# Designing a minibinder for a Parazoarcus communis antitoxin protein

The target is an antitoxin Xre/MbcA/ParS-like toxin-binding domain-containing protein from Parazoarcus communis, possibly just one domain of it.

Target sequence: MCLRDTAAMKLTRRRAMDCETLPDFSRLSEDERASYIDELAHDVWSDSDAAVQYLTTPSKHFGGVSPVDISRSSDGASKVCIQLFRLYYGIFQ

Starting binder, 84 residues: DVIEFDGGKVQVYSIDGSIKEYESNSLEDLVKWMKSEVEKSPSSSQKFILELEDGYAITMNSKDIKDLSEEEIIEDIIEYINED

The predicted pose of the binder on its target:
């Protein structure tokens, strides 16, 4: 087996379809928003410990509120989702 | 040997929401900078976004930067740039 035979680095390729599918969080319950954001964070960070840290750490990006706490509102969930898309694709409005 | 790197900018996103960035025409300098940033915060997870001049981006986890040598990271980035 060659140690460099396959890409060892996890590089994220662009997915235009996923960038265009921001959920309408106002139509979801608080529990549904939390579940969506939790699942997305675990996909983006690819390591469960990192995803949990992201979700529970007060963030300067959210004015000192953790992603899990700000996601309790529809507007907050949208902001967290946008940031997670940015981190996953590298390019998102 | 054809090198197709025209320059880029790396942004580092930390768990606490802070962002750092570094821009260079040298892929070696960008990768050295990324390794340096991982070494400054070895126990925390970071996301690295390398923005290329053609408008494409490459995202990398701090774990990948930590586990690979500078040369391996450079080779992987060049391989992705030349994929098409």
């Amino acid at each position: 087996m060659c140690l460099r035979d396959t890409a060892a680095m996890k590089l994220t390729r662009r997915r235009a379809m996923d960038c265009e599918t921001l959920p309408d969080f106002s139509r979801l319950s608080e529990d549904e928003r939390a579940s969506y954001i939790d699942e997305l964070a675990h996909d983006v960070w690819s390591d469960s410990d990192a995803a949990v840290q992201y979700l529970t750490t007060p963030s300067k990006h959210f004015g000192g509120v953790s992603p899990v706490d700000i996601s309790r509102s529809s507007d907050g969930a949208s902001k967290v989702c946008i940031q997670l898309f940015r981190l996953y694709y590298g390019i998102f409005q | 040997d054809v090198i197709e790197f025209d320059g880029g900018k790396v942004q580092v996103y930390s768990i606490d929401g802070s962002i750092k960035e570094y821009e260079s025409n040298s892929l070696e300098d960008l990768v050295k900078w990324m390794k340096s940033e991982v070494e400054k915060s070895p126990s925390s997870s970071q996301k690295f976004i390398l923005e290329l001049e053609d408008g494409y981006a490459i995202t990398m986890n701090s774990k990948d930067i930590k586990d690979l040598s500078e040369e391996e990271i450079i080779e992987d980035i060049i391989e992705y740039i030349n994929e098409d």

The site includes a helical surface around target W45, Y54 and L87, a neighboring loop carrying K60, and a stretch near the N-terminus, including M9 to T12. All structures and binding changes here are computed, not measured in the lab.

Each trial alters the incumbent, the best binder so far.

## Trial 1: I15L/E75D/D76L

Binder loop residue I15 packs against target W45, Q53, Y54 and T57. In helix 3, E75 has no steady contact, while D76 forms a salt bridge with target R4 and touches M9. What do these substitutions do together?

Result: Predicted affinity is about unchanged, and the incumbent stays. L15 keeps the same partners, D75 makes no steady contact, and L76 trades the salt bridge for packing on target L3. The pose shifts, and gains and losses may cancel.

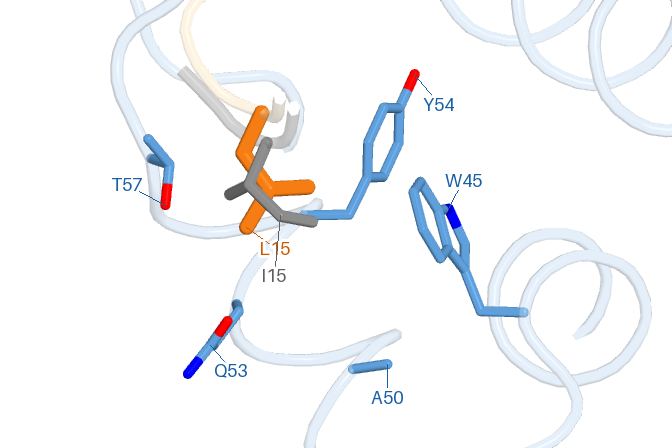
I15L beside target W45, Q53, Y54 and T57, with the old side chain gray, the new one orange and target residues blue. These views use one predicted model apiece and draw its polar contacts as dashes; a bond that most other predictions lack is treated as absent in the text.

## Trial 2: T59R

Binder T59, in strand 4, hydrogen-bonds to target T12 and the backbone of Y88. How does arginine compare?

Result: The variant is expected to be a much weaker binder and is dropped. No reliable pose emerges. A long, charged side chain probably cannot fit where threonine makes short-range bonds.

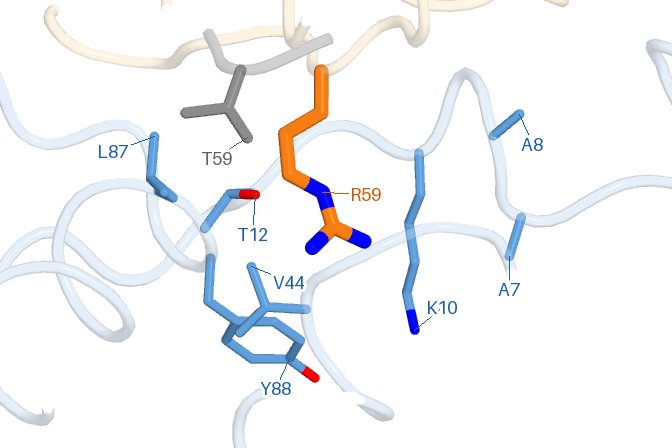
T59R with target T12, L87 and Y88.

## Trial 3: D16N

Binder loop residue D16 shares a backbone-to-backbone hydrogen bond with target K60. What happens when its acid becomes an amide?

Result: Predicted affinity falls, so D16 stays. The model cannot place the variant with confidence. Asparagine could make the same backbone bond, so lost attraction to the lysine is a possible cause.

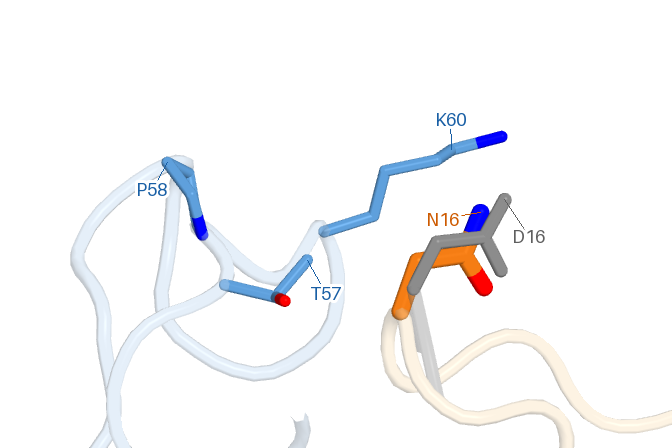
D16N near target T57, P58 and K60.

## Trial 4: D16Q

How does a longer amide fare in place of binder D16, the backbone partner of target K60?

Result: It underperforms by a wide margin in silico and is discarded. Again the pose is uncertain. Both amides remove a negative charge, which suggests that charge matters here.

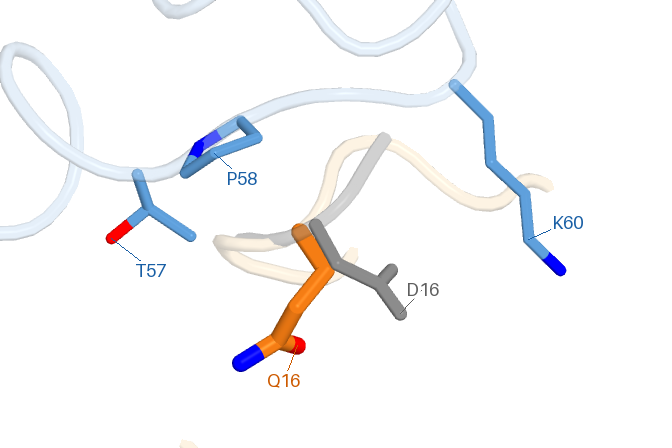
D16Q near target T57, P58 and K60.

## Trial 5: I15V

Binder I15 rests against target W45, Q53, Y54 and T57. What follows from shortening it to valine?

Result: Predicted affinity rises, and I15V joins the incumbent. V15 keeps those partners while the pose shifts: binder Q11, I49 and E51 leave target R86, and binder Q11, Y13 and I19 reach target F92. The smaller side chain may seat better. Trial 1 shifted similarly without a gain, so the movement alone is an incomplete explanation.

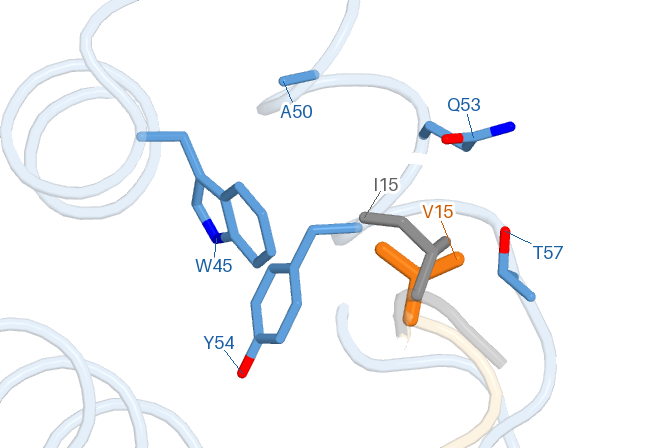
I15V among target W45, Q53, Y54 and T57.

## Trial 6: S45R

In the incumbent, binder loop residue S45 touches target A50 and hydrogen-bonds to Q53 through both backbone and side chain. What does arginine do here?

Result: The variant is expected to bind far more weakly and is set aside. R45 forms a salt bridge with target D47 but loses the Q53 bonds. The pose shifts, taking binder Q11 and Y13 off target F92. Serine's close fit seems worth more than the charge pair.

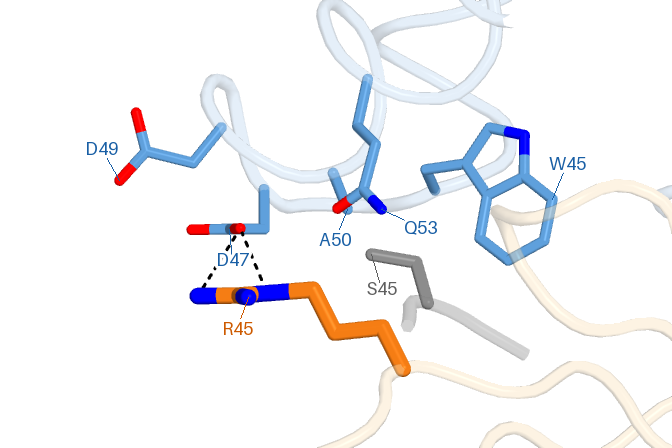
S45R with target D47, A50 and Q53.

## Trial 7: Y56D

Binder Y56, in strand 4, packs on target L11 and R13. How does a small acid compare with the ring?

Result: The two perform about equally in silico, and Y56 stays. D56 loses the L11 contact but forms a salt bridge with R13, plausibly an even exchange.

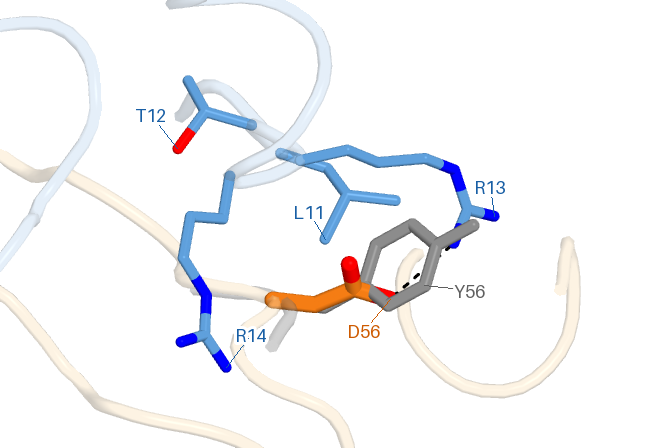
Y56D beside target L11 and R13.

## Trial 8: Y13L

Binder Y13, in strand 1, touches target W45, Y54, Q83, L87 and F92 and hydrogen-bonds to Q83. What changes with leucine?

Result: Predicted affinity holds roughly steady, leaving the incumbent in place. L13 retains only the L87 and F92 contacts. That hydrophobic packing may suffice, or new strand 4 contacts with target L11 and T12 may compensate.

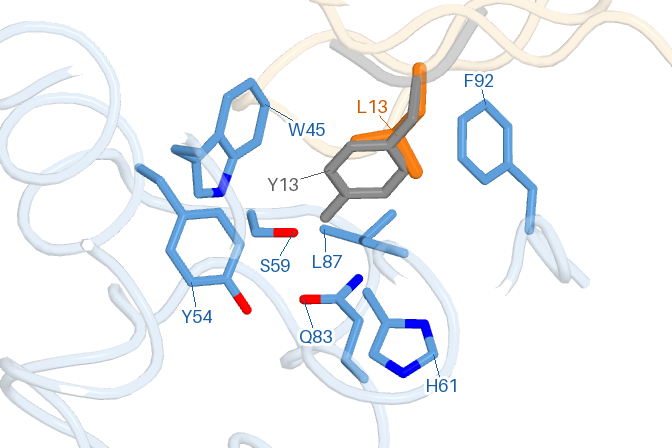
Y13L with target W45, Y54, Q83, L87 and F92.

## Trial 9: A57E

Binder A57, in strand 4, pairs its backbone with that of target T12. What is the effect of glutamate?

Result: Predicted affinity drops sharply, and A57 is retained. The variant has no dependable pose. A larger, charged side chain probably crowds the nearby target surface around G90.

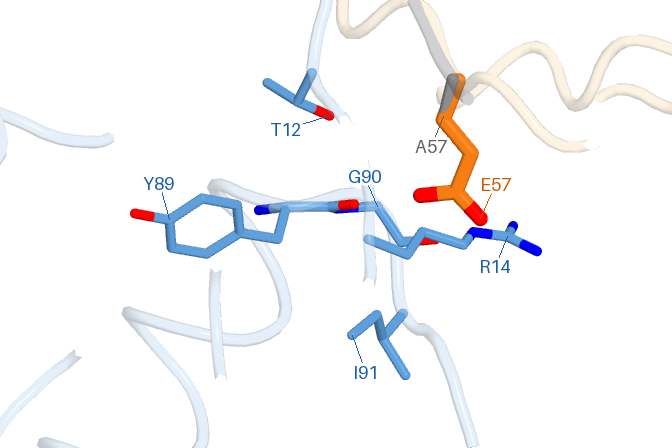
A57E laid onto the earlier design's pose, near target T12, G90 and I91.

## Trial 10: Y56R

How does a positive charge fare in place of binder Y56, which lies against target L11 and R13?

Result: The variant underperforms in silico and is not kept. R56 preserves both contacts but brings a like charge close to R13. Repulsion would explain why arginine is costly where aspartate is tolerated.

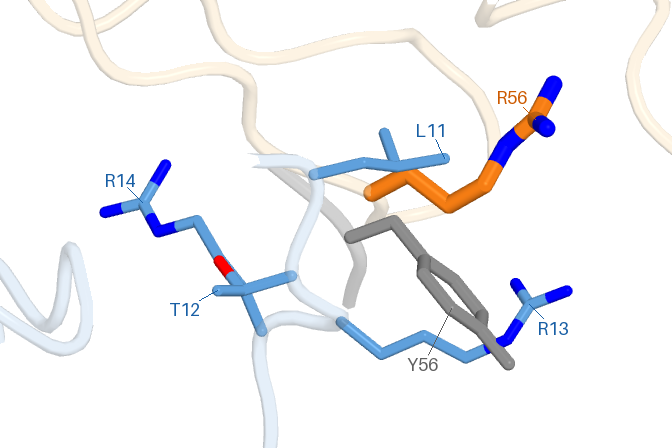
Y56R beside target L11 and R13.

## Trial 11: E51Q

Binder E51, in strand 3, packs on target R14 and forms a salt bridge with it. What happens when the charge is removed?

Result: This design is expected to be a stronger binder and becomes the incumbent. Q51 still touches R14 and adds target F92. Binder Y13 and I19 leave F92, but K9 reaches it, and Q11 hydrogen-bonds to the backbone of target Q93. A neutral amide may suit the target's aromatic, acid-terminated tail better than a carboxylate does.

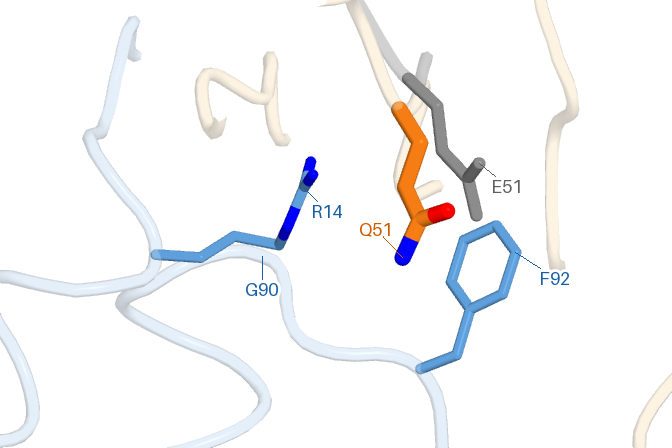
E51Q with target R14, G90 and F92.

## Trial 12: D16E/K47M/L52T

Binder D16 bonds to the backbone of target K60. In strand 3, K47 hydrogen-bonds to the backbone of target V44 and packs on W45 and L87, while L52 only grazes target L11 and R14. How does this combination fare?

Result: It outperforms the incumbent in silico, and all three substitutions carry forward. E16 keeps the backbone bond and the charge, M47 packs on V44, W45 and L87, and T52 has no steady contact. Binder Q51 gains a bond to the backbone of target G90, while binder G55 and Y56 lose theirs to R14. Methionine plausibly suits its hydrophobic neighbors, but no single substitution can be credited.

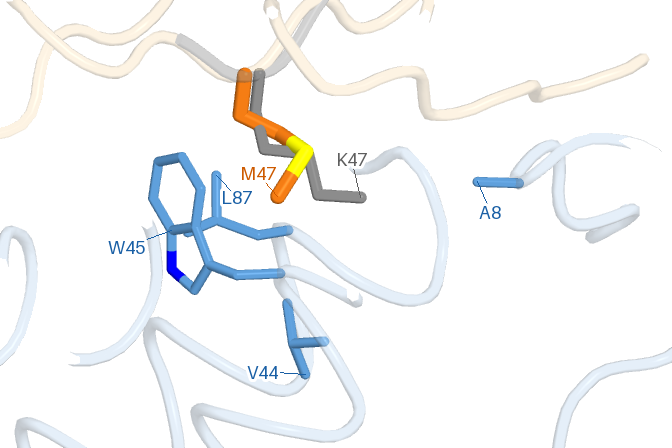
K47M against target V44, W45 and L87.

## Trial 13: S44M

Binder loop residue S44 only brushes target Q53. What does methionine do at this edge?

Result: Predicted affinity falls steeply, so S44 remains. M44 makes similarly marginal contact. Elsewhere, the binder picks up target H61 and A8, while its K9 loses target F92 and its Q11 loses Q93. The local contacts do not explain these distant changes.

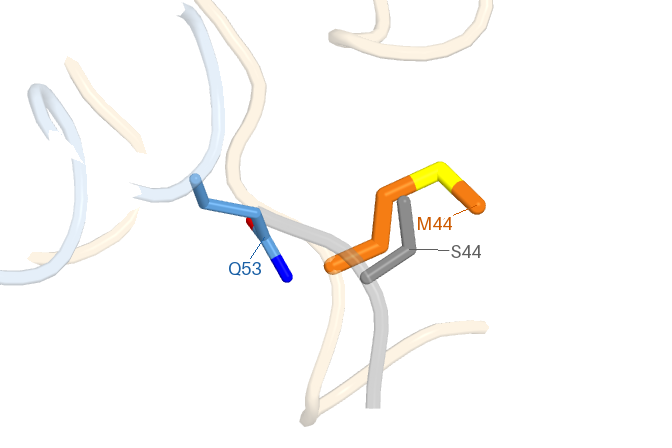
S44M near target Q53.

## Trial 14: Q11L

Binder Q11, in strand 1, packs on target F92 and Q93 and hydrogen-bonds to the Q93 backbone. How does leucine compare?

Result: The variant underperforms heavily in silico and is dropped. Binder L11 touches only F92, and binder Y13 and I19 also lose target Q93. The amide probably anchors the target's tail with a bond that leucine's side chain cannot make.

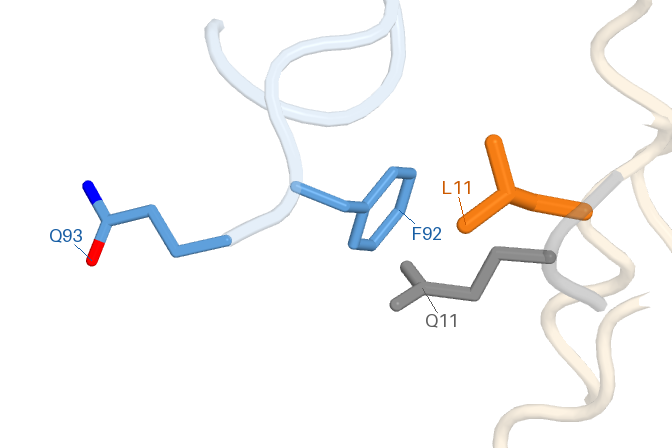
Q11L with target F92 and Q93.

## Trial 15: M47V

Binder M47 lies across target V44, W45 and L87. What does a shorter, branched side chain do?

Result: A weaker binder is predicted, and M47 stays. V47 keeps W45 and L87 but loses V44. Binder N61 switches its bond from target W45 to S46, and binder K63 leaves target D47. Reach appears to matter as well as hydrophobicity.

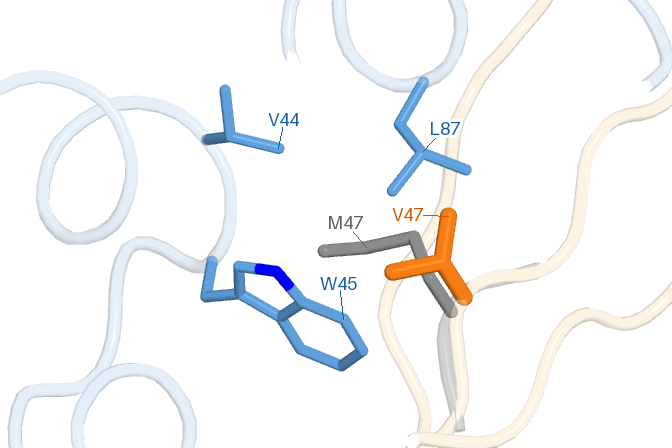
M47V against target V44, W45 and L87.

## Trial 16: Q51L

Binder Q51 hydrogen-bonds to the backbone of target G90 and packs on F92. What is the effect of leucine here?

Result: Predicted affinity falls a long way, and the incumbent stands. L51 scarcely meets G90, and binder K9 and Q11 lose contacts with target F92 and Q93. Taken with trial 11, this suggests the position needs a side chain that is neutral yet able to hydrogen-bond.

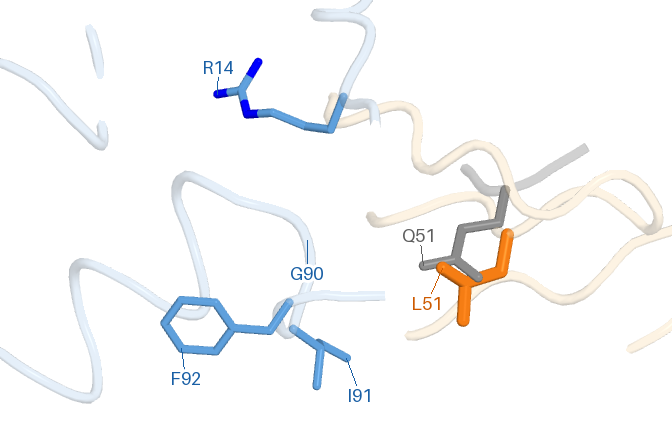
Q51L near target G90 and F92.

## The best design

The best design comes from trial 12 and carries I15V/D16E/K47M/E51Q/L52T. It is expected to be a much stronger binder than the start, and its interface is modelled with confidence.

Final sequence: DVIEFDGGKVQVYSVEGSIKEYESNSLEDLVKWMKSEVEKSPSSSQMFILQTEDGYAITMNSKDIKDLSEEEIIEDIIEYINED

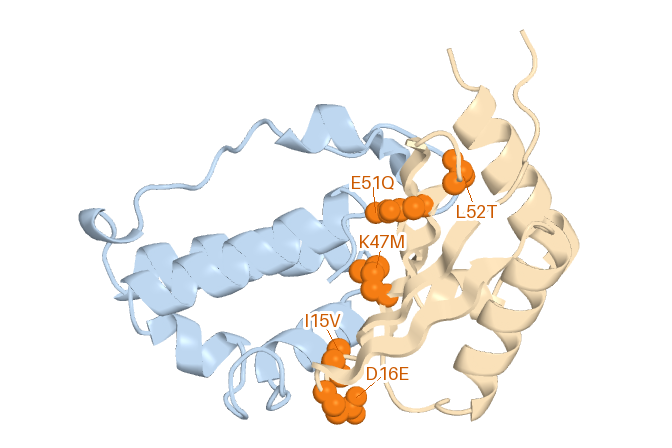
The whole final complex, with the target pale blue, the binder pale orange and side chains that differ from the start as orange spheres.

## What this target wants from a binder

The predictions favor hydrophobic packing around target W45: a compact valine at binder position 15, and at 47 a side chain long enough to span target V44, W45 and L87, such as methionine. Binder position 13 accepts tyrosine or leucine.

At the target's tail, they favor glutamines at binder positions 11 and 51, which pack on F92 and bond to the backbones of Q93 and G90, respectively. Leucine fares poorly at both. They also favor an acid at binder position 16, near target K60, and small residues at binder S44, S45, A57 and T59.

The predictions argue against long or charged replacements at those small positions, an amide at binder position 16, and a positive charge at binder position 56, beside target R13. A salt bridge alone is no assurance of higher predicted affinity, particularly when it displaces close hydrogen bonds.